# Redesigning a minibinder against a TetR family regulatory protein from Planctomycetota

Target sequence: MARPRTISDELILETARECFFEHGPSVSTDLIAEQLGVSPQALFKRFNNKQELMLAAVAPTGQASWIPLVEAGPDDRSLDEQLTEILQVLADFFVDISRRMSVLRWSGLDPKKLLDRFDEPPPLVDIRVLAGWLSRAADKGLIRPVDFRATAVMMLTSMHGPAMLTDMLGQHPTGHSRDEYVALMVDVLLQGMVPRD

Starting minibinder: MKVKAELTTKELLRLLKMLDYYFGGNALIKAIVENEDGSEEVHDYILDQENKGKIVDLLNVDQEVKSEVEVEGDKARLEFRVKAK

Structure prediction before any mutation:
């Protein structure tokens, strides 16, 4: 299939992001241009230098795709189904963030350039949004009353920790797939730690 | 304890991430860069935020890297050899 005569910024950024994820921040812009089928000169006409390309491709946008999902719920599905969906989107989100932050951390970027992108610390937003879902679930009788902020922290860290460790180890620390690990964590949340019998 | 290994660039980067996590500024990095003419440049770094980008900038994609890591107490040393870009 022939490529469009004009490569879109979106395709450039997606390809660059994949290259940074695969090869790290040391990947050359020549390799990125090769993957796109353009000259390095054409690439640099669109992005002034490697750091600007990397920031555009890799830096978090400040919007997390899971937030609208969680803010819209809970709905009428079972607790199992809803927790599974929430933990799945959180797992994917933290894998993506961990990969992005790893590239940026090891790139030589001034940390202040990232801090200025946020009005409020992202972890506090995440906790508030998820605790809100839990509070509304309790109001509907879907869960028993619990400490909503503590439970939100536990759910968030159970997905963030393995993502961070995967970045360091090259594989999931438990050896499980994403779906297997999520199912195990949903079971813990549903059953608690104490045996029923 | 001393460990020698030939690592891919990806494996070396993972090792650097692990050293950063466990040792931080107690990890010392010696990078030996071999130029095309056979001369060598030696770069010594403390593994901290200021130096991470400098260290990574020495790495080539898809290269086998001779490395040696030594750990003694709360300190670590990593030596690796790469070809100049």
């Amino acid at each position: 299939m022939a490529r469009p005569r004009t490569i879109s910024d979106e395709l450039i950024l997606e390809t660059a992001r994949e290259c940074f994820f695969e090869h790290g921040p040391s990947v050359s812009t020549d390799l990125i241009a090769e993957q796109l089928g353009v000259s390095p000169q054409a690439l640099f006409k669109r992005f002034n230098n490697k750091q600007e390309l990397m920031l555009a491709a890799v830096a978090p946008t400040g919007q997390a795709s899971w937030i609208p999902l969680v803010e819209a719920g809970p709905d009428d599905r079972s607790l199992d189904e809803q927790l599974t969906e929430i933990l799945q989107v959180l797992a994917d989100f933290f894998v993506d963030i961990s990969r992005r932050m790893s590239v940026l951390r090891w790139s030589g970027l001034d940390p202040k350039k990232l801090l200025d992108r946020f009005d409020e610390p992202p972890p506090l937003v995440d906790i508030r949004v998820l605790a809100g879902w839990l509070s509304r679930a309790a109001d509907k009788g879907l869960i028993r009353p619990v400490d909503f902020r503590a439970t939100a922290v536990m759910m968030l860290t159970s997905m963030h920790g393995p993502a961070m460790l995967t970045d360091m180890l090259g594989q999931h620390p438990t050896g499980h797939s994403r779906d297997e690990y999520v199912a195990l964590m949903v079971d813990v949340l549903l059953q608690g730690m104490v045996p029923r019998d | 304890m001393k460990v020698k290994a030939e690592l891919t660039t990806k494996e070396l980067l993972r090792l650097l991430k692990m050293l950063d996590y466990y040792f931080g500024g107690n990890a010392l990095i010696k990078a030996i860069v071999e130029n095309e003419d056979g001369s060598e440049e030696v770069h010594d770094y403390i593994l901290d935020q200021e130096n991470k980008g400098k260290i990574v900038d020495l790495l080539n994609v898809d290269q086998e890297v001779k490395s040696e890591v030594e750990v003694e107490g709360d300190k670590a040393r990593l030596e690796f050899r790469v070809k100049a870009k």

All structures and binding changes described here were predicted by computation, not measured.

## Design 1: p.Lys52Met + p.Val56Ala

With p.Lys52Met + p.Val56Ala, predicted affinity stayed near that of the starting design, which remained the running best. In binder helix 2, Lys52 had rested on target Trp106, close to the like-charged target Arg105. Neutral methionine packed against both. Ala56 lost valine's packing on target Pro25 and Ser26 but made a backbone hydrogen bond to Ser26. Elsewhere, binder Asp20 gained a salt bridge to Arg105, while binder Gln49 lost its hydrogen bond to that residue's backbone. Gains and losses may have cancelled.

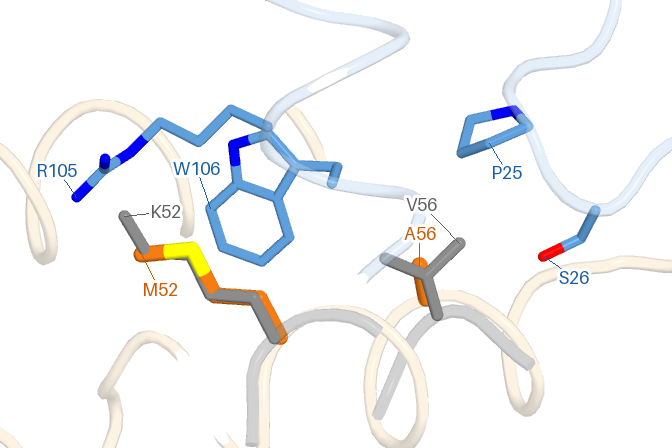
p.Lys52Met + p.Val56Ala beside target Pro25, Ser26, Arg105 and Trp106, with old side chains gray, new ones orange and target residues blue. Throughout, dashed lines are the polar contacts of just the one model drawn; a bond that most other predictions lack is treated as absent in the text.

## Design 2: p.Asp20Pro

The replacement p.Asp20Pro sharply weakened predicted binding. Asp20, in binder helix 1, had lain against target Trp106, and with proline the binder could no longer be placed reliably. Proline lacks the backbone NH that a helix uses for hydrogen bonding, so it probably distorted this segment.

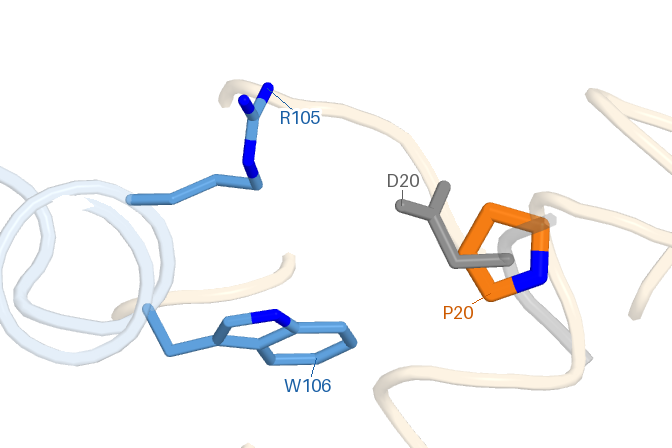
p.Asp20Pro laid onto the earlier pose, with target Arg105 and Trp106.

## Design 3: p.Asp57Asn

As for p.Asp57Asn, modelled binding was essentially unaffected. Neither side chain at this position in binder helix 2 made lasting contact with the target, which likely explains why removing the charge mattered little.

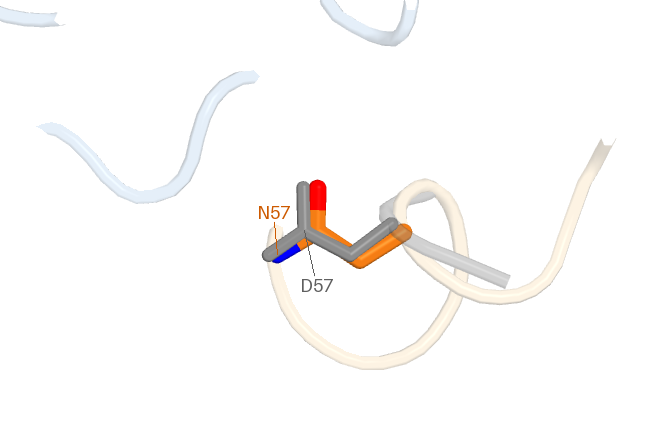
p.Asp57Asn, with no target residue near enough to be drawn.

## Design 4: p.Lys10Leu

With p.Lys10Leu in place, the binder was predicted to match the running best. Lys10, in binder helix 1, had formed a salt bridge with target Glu22, which leucine only grazed. Binder Met18 meanwhile gained contact with target Met168 and Leu169. Either that compensated, or the salt bridge was worth little, as is common for pairs exposed to water.

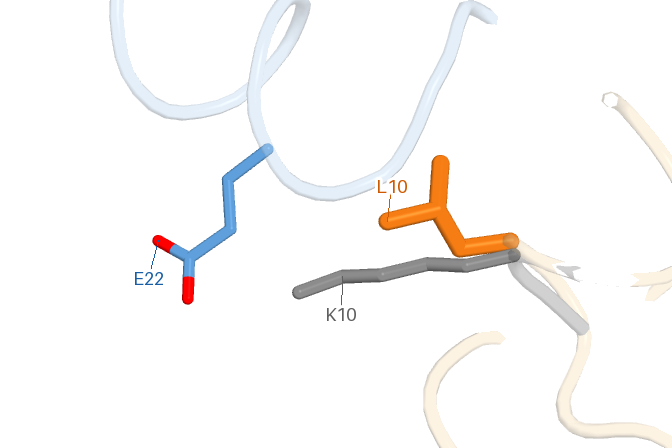
p.Lys10Leu beside target Glu22.

## Design 5: p.Lys52Phe

Predicted binding under p.Lys52Phe was preserved. Like methionine, the ring lay against target Arg105 and Trp106 and removed the pairing of positive charges. Again binder Asp20 gained its salt bridge and binder Gln49 lost its hydrogen bond. Extra hydrophobic packing here seemed to bring no net benefit.

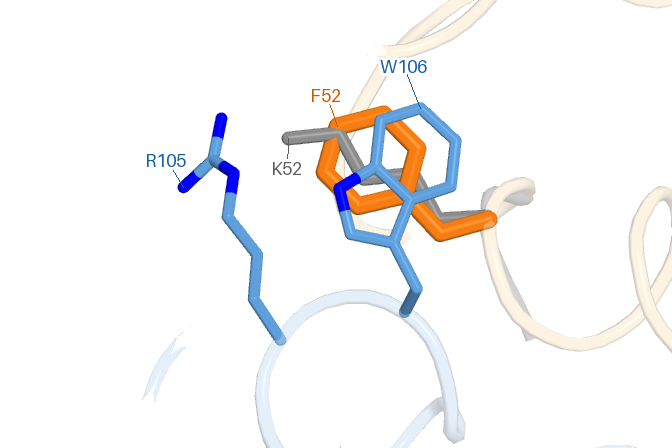
p.Lys52Phe beside target Arg105 and Trp106.

## Design 6: p.Val56Ala

The computed verdict on p.Val56Ala alone was probably no real difference. Alanine kept contact with target Trp106 but was too short for target Pro25 and Ser26, while binder helix 1 gained contacts with target Met164 and Met168. Valine's extra reach appeared dispensable.

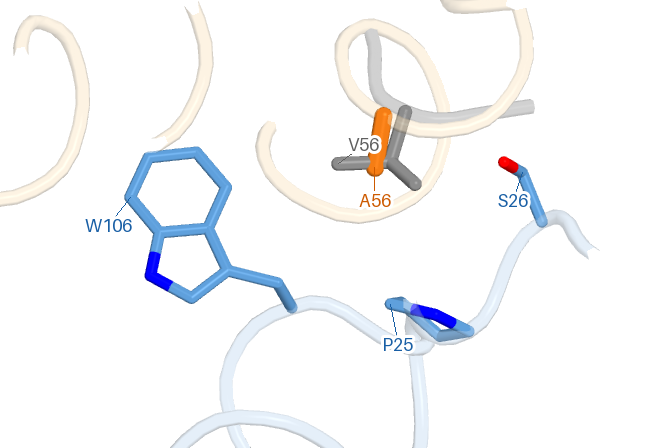
p.Val56Ala beside target Pro25, Ser26 and Trp106.

## Design 7: p.Leu16His

With p.Leu16His, predicted affinity fell far below the running best. Leu16, in binder helix 1, had packed against target Trp106, and the histidine variant had no dependable bound arrangement. A polar ring is costly to bury without hydrogen-bond partners, and may have spoiled a hydrophobic contact or the binder's own packing.

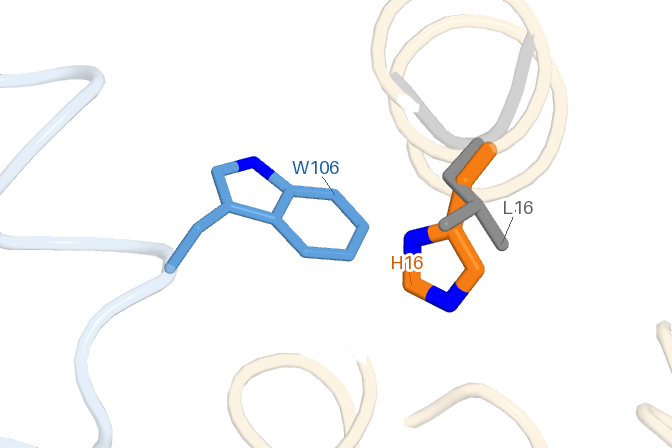
p.Leu16His laid onto the earlier pose, with target Trp106.

## Design 8: p.Lys52Glu

The replacement p.Lys52Glu severely weakened modelled binding. Glutamate might have been expected to attract target Arg105, yet no convincing complex emerged, leaving no contacts to explain the loss. Since positive and neutral side chains had been tolerated, one possibility is that a carboxylate was unwelcome beside the ring of target Trp106.

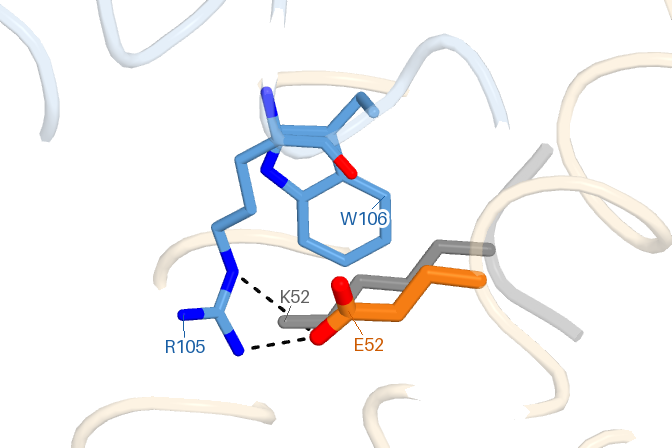
p.Lys52Glu beside target Arg105 and Trp106.

## Design 9: p.Val61Ile

In the case of p.Val61Ile, predicted binding was about the same. Val61, in a binder loop, had touched target His23 and Val27. Isoleucine kept His23 and lost Val27, suggesting that a close fit here was not critical.

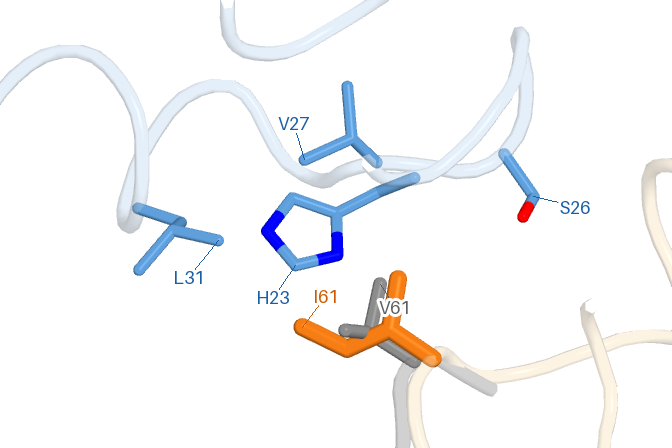
p.Val61Ile among target His23, Ser26, Val27 and Leu31.

## Design 10: p.Lys52Arg

With p.Lys52Arg in place, the binder outperformed the running best in the prediction and took its place. Arginine kept lysine's contact with target Trp106, packed against target Arg105 and donated a hydrogen bond to the Arg105 backbone, as binder Gln49 lost its own. Binder Asp20 also formed its salt bridge with Arg105, and binder Tyr21 reached target Met164.

Those last contacts had appeared before without any gain, and methionine and phenylalanine had offered similar packing. The likeliest advantage was therefore arginine's flat guanidinium group, which can pack and donate hydrogen bonds at once, apparently outweighing the nearby like charge.

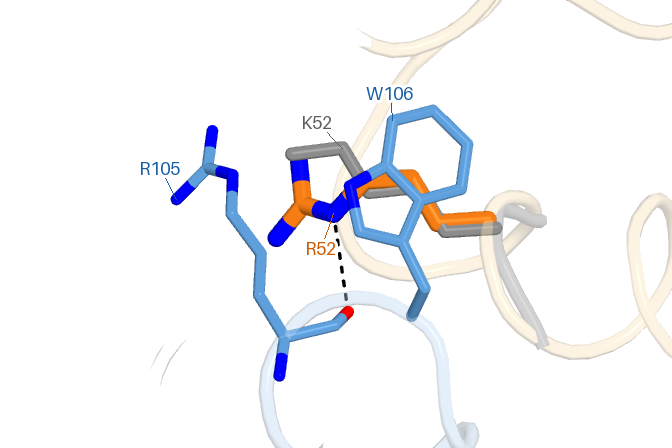
p.Lys52Arg beside target Arg105 and Trp106.

## Design 11: p.Val61Tyr

Under p.Val61Tyr, computed binding held at the level of the Arg52 running best. Tyrosine kept the contact with target His23 and traded target Val27 for Leu31. The binder loop seemed able to accommodate a much larger side chain without profiting from it.

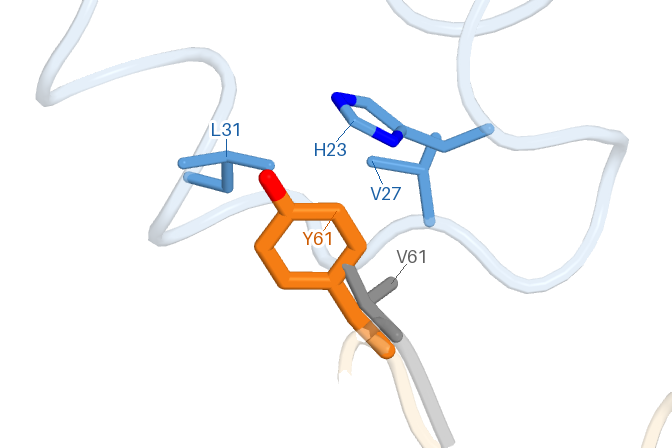
p.Val61Tyr among target His23, Val27 and Leu31.

## Design 12: p.Gly53Ala + p.Asp57Asn

The model's reading of p.Gly53Ala + p.Asp57Asn was a probable gain in affinity, and both joined Arg52 in the running best. In binder helix 2, Gly53 had only brushed target Trp106, Ser107 and Gly108, whereas alanine's methyl group settled against Ser107. Asn57 came into faint contact with target Ser26.

Alanine also favors a helix more than glycine does, and p.Asp57Asn had done little alone, making Ala53 a plausible contributor. However, it was never tried separately, and Asn57 now sat in a different background, so the credit belonged to the pair.

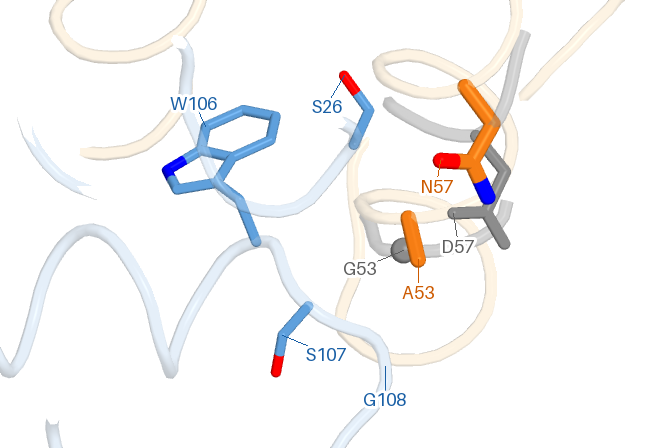
p.Gly53Ala + p.Asp57Asn near target Ser26, Trp106, Ser107 and Gly108.

## Design 13: p.Gln49Val

With p.Gln49Val, predicted affinity diminished relative to the running best. Gln49, in binder helix 2, no longer had its hydrogen bond but still leaned on target Pro111. The shorter valine made no lasting target contact, and its branching next to the backbone suits helices less well. Either could have contributed.

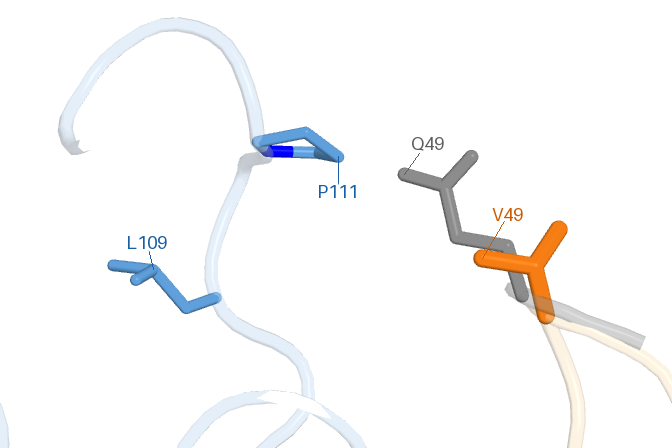
p.Gln49Val near target Leu109 and Pro111.

## Design 14: p.Leu47Pro

The replacement p.Leu47Pro greatly weakened predicted binding. Leu47 had reached from a binder loop to target Trp106, and with proline the model found no trustworthy placement for the binder. Proline probably both removed that hydrophobic contact and constrained the backbone leading into helix 2.

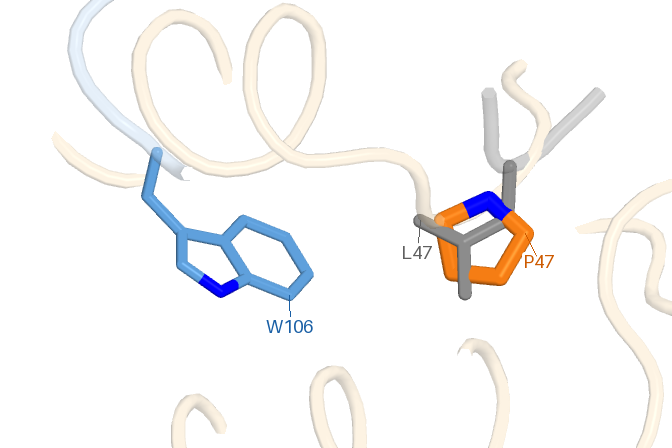
p.Leu47Pro laid onto the earlier pose, with target Trp106.

## Design 15: p.Lys10Phe + p.Met18Leu

As for p.Lys10Phe + p.Met18Leu, modelled binding suffered. In binder helix 1, Phe10 touched target Glu22 but could not form lysine's salt bridge, while Leu18 kept methionine's contact with target Met168 and added Leu169. Losing that salt bridge had been tolerated with leucine, so it was not an obvious explanation. The contacts did not reveal which replacement was responsible.

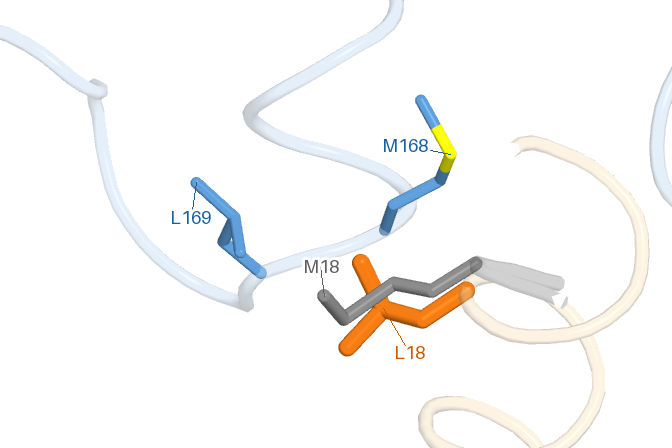
The p.Met18Leu replacement beside target Met168 and Leu169.

## Design 16: p.Arg52Phe

With p.Arg52Phe in place, the binder was predicted to fall far short of the running best. Phenylalanine still packed on target Arg105 and Trp106 but could not hydrogen-bond to the Arg105 backbone, and binder Lys17 lost its packing on target Asp167. Phenylalanine had matched lysine earlier, but here it displaced the more favorable arginine in a binder that also carried Ala53 and Asn57. The result supported a role for the hydrogen bond, though that alone may not explain so large a drop.

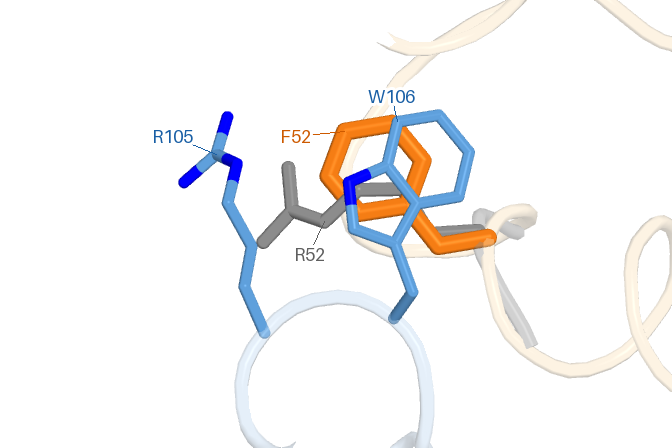
p.Arg52Phe beside target Arg105 and Trp106.

## Design 17: p.Leu13Trp

Predicted binding under p.Leu13Trp was improved, and this design became the running best. Leu13, in binder helix 1, had touched target Trp106 in the starting design but by now had no persistent target contact. Tryptophan spanned target His23, Gly24, Pro25, Val103 and Trp106. Its broad ring probably filled a largely nonpolar patch that leucine had left uncovered.

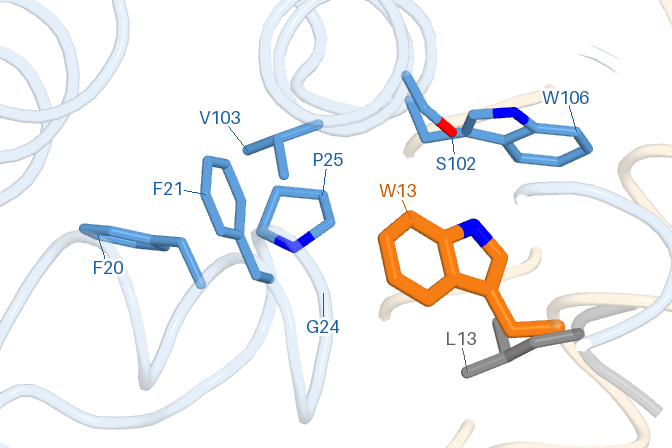
p.Leu13Trp among target Phe20, Phe21, Gly24, Pro25, Ser102, Val103 and Trp106.

## The overall best design

The best design carried p.Leu13Trp + p.Lys52Arg + p.Gly53Ala + p.Asp57Asn. Its predicted binding was far better than that of the starting design, and its interface was modelled with confidence.

Final sequence: MKVKAELTTKELWRLLKMLDYYFGGNALIKAIVENEDGSEEVHDYILDQENRAKIVNLLNVDQEVKSEVEVEGDKARLEFRVKAK

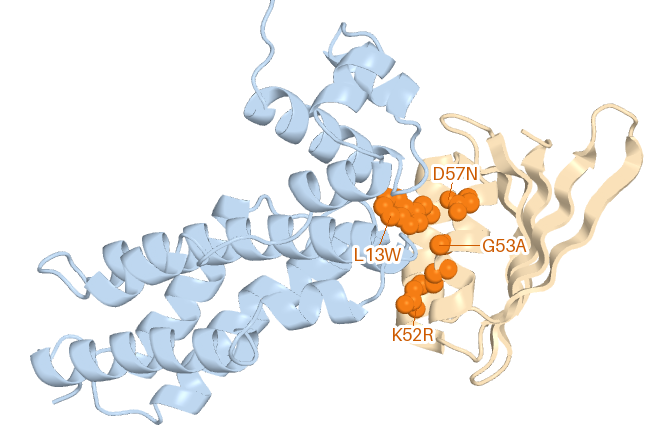
The final complex, with the target pale blue, the binder pale orange and the side chains that differ from the start as orange spheres.

## What the predictions favored for this target

The predicted interface centered on target Trp106, surrounded by binder Trp13, Leu16, Lys17, Asp20, Leu47, Arg52 and Val56. The predictions favored a large aromatic at binder position 13, leucine at 16 and 47, and arginine at 52, where it could both pack and hydrogen-bond to the backbone of target Arg105. Binder Gln49 was preferred to valine beside target Pro111. Binder Ala53 and Asn57 were favored as a pair, although neither was a firm contact in the final complex.

Around this center, binder Asp20 paired with target Arg105, and binder Lys17 made a hydrogen bond to target Ser102 and a salt bridge to Asp167. Binder Arg14 and Tyr21 lay against the surface around target Met168. Positions 14, 17 and 21 were never varied, so their ideal side chains remained unknown.

Binder positions 56 and 61 tolerated changes in size, and position 10 tolerated leucine. The predictions disfavored proline at 20 or 47, histidine at 16, glutamate at 52, exchanging Arg52 for phenylalanine, and combining Phe10 with Leu18.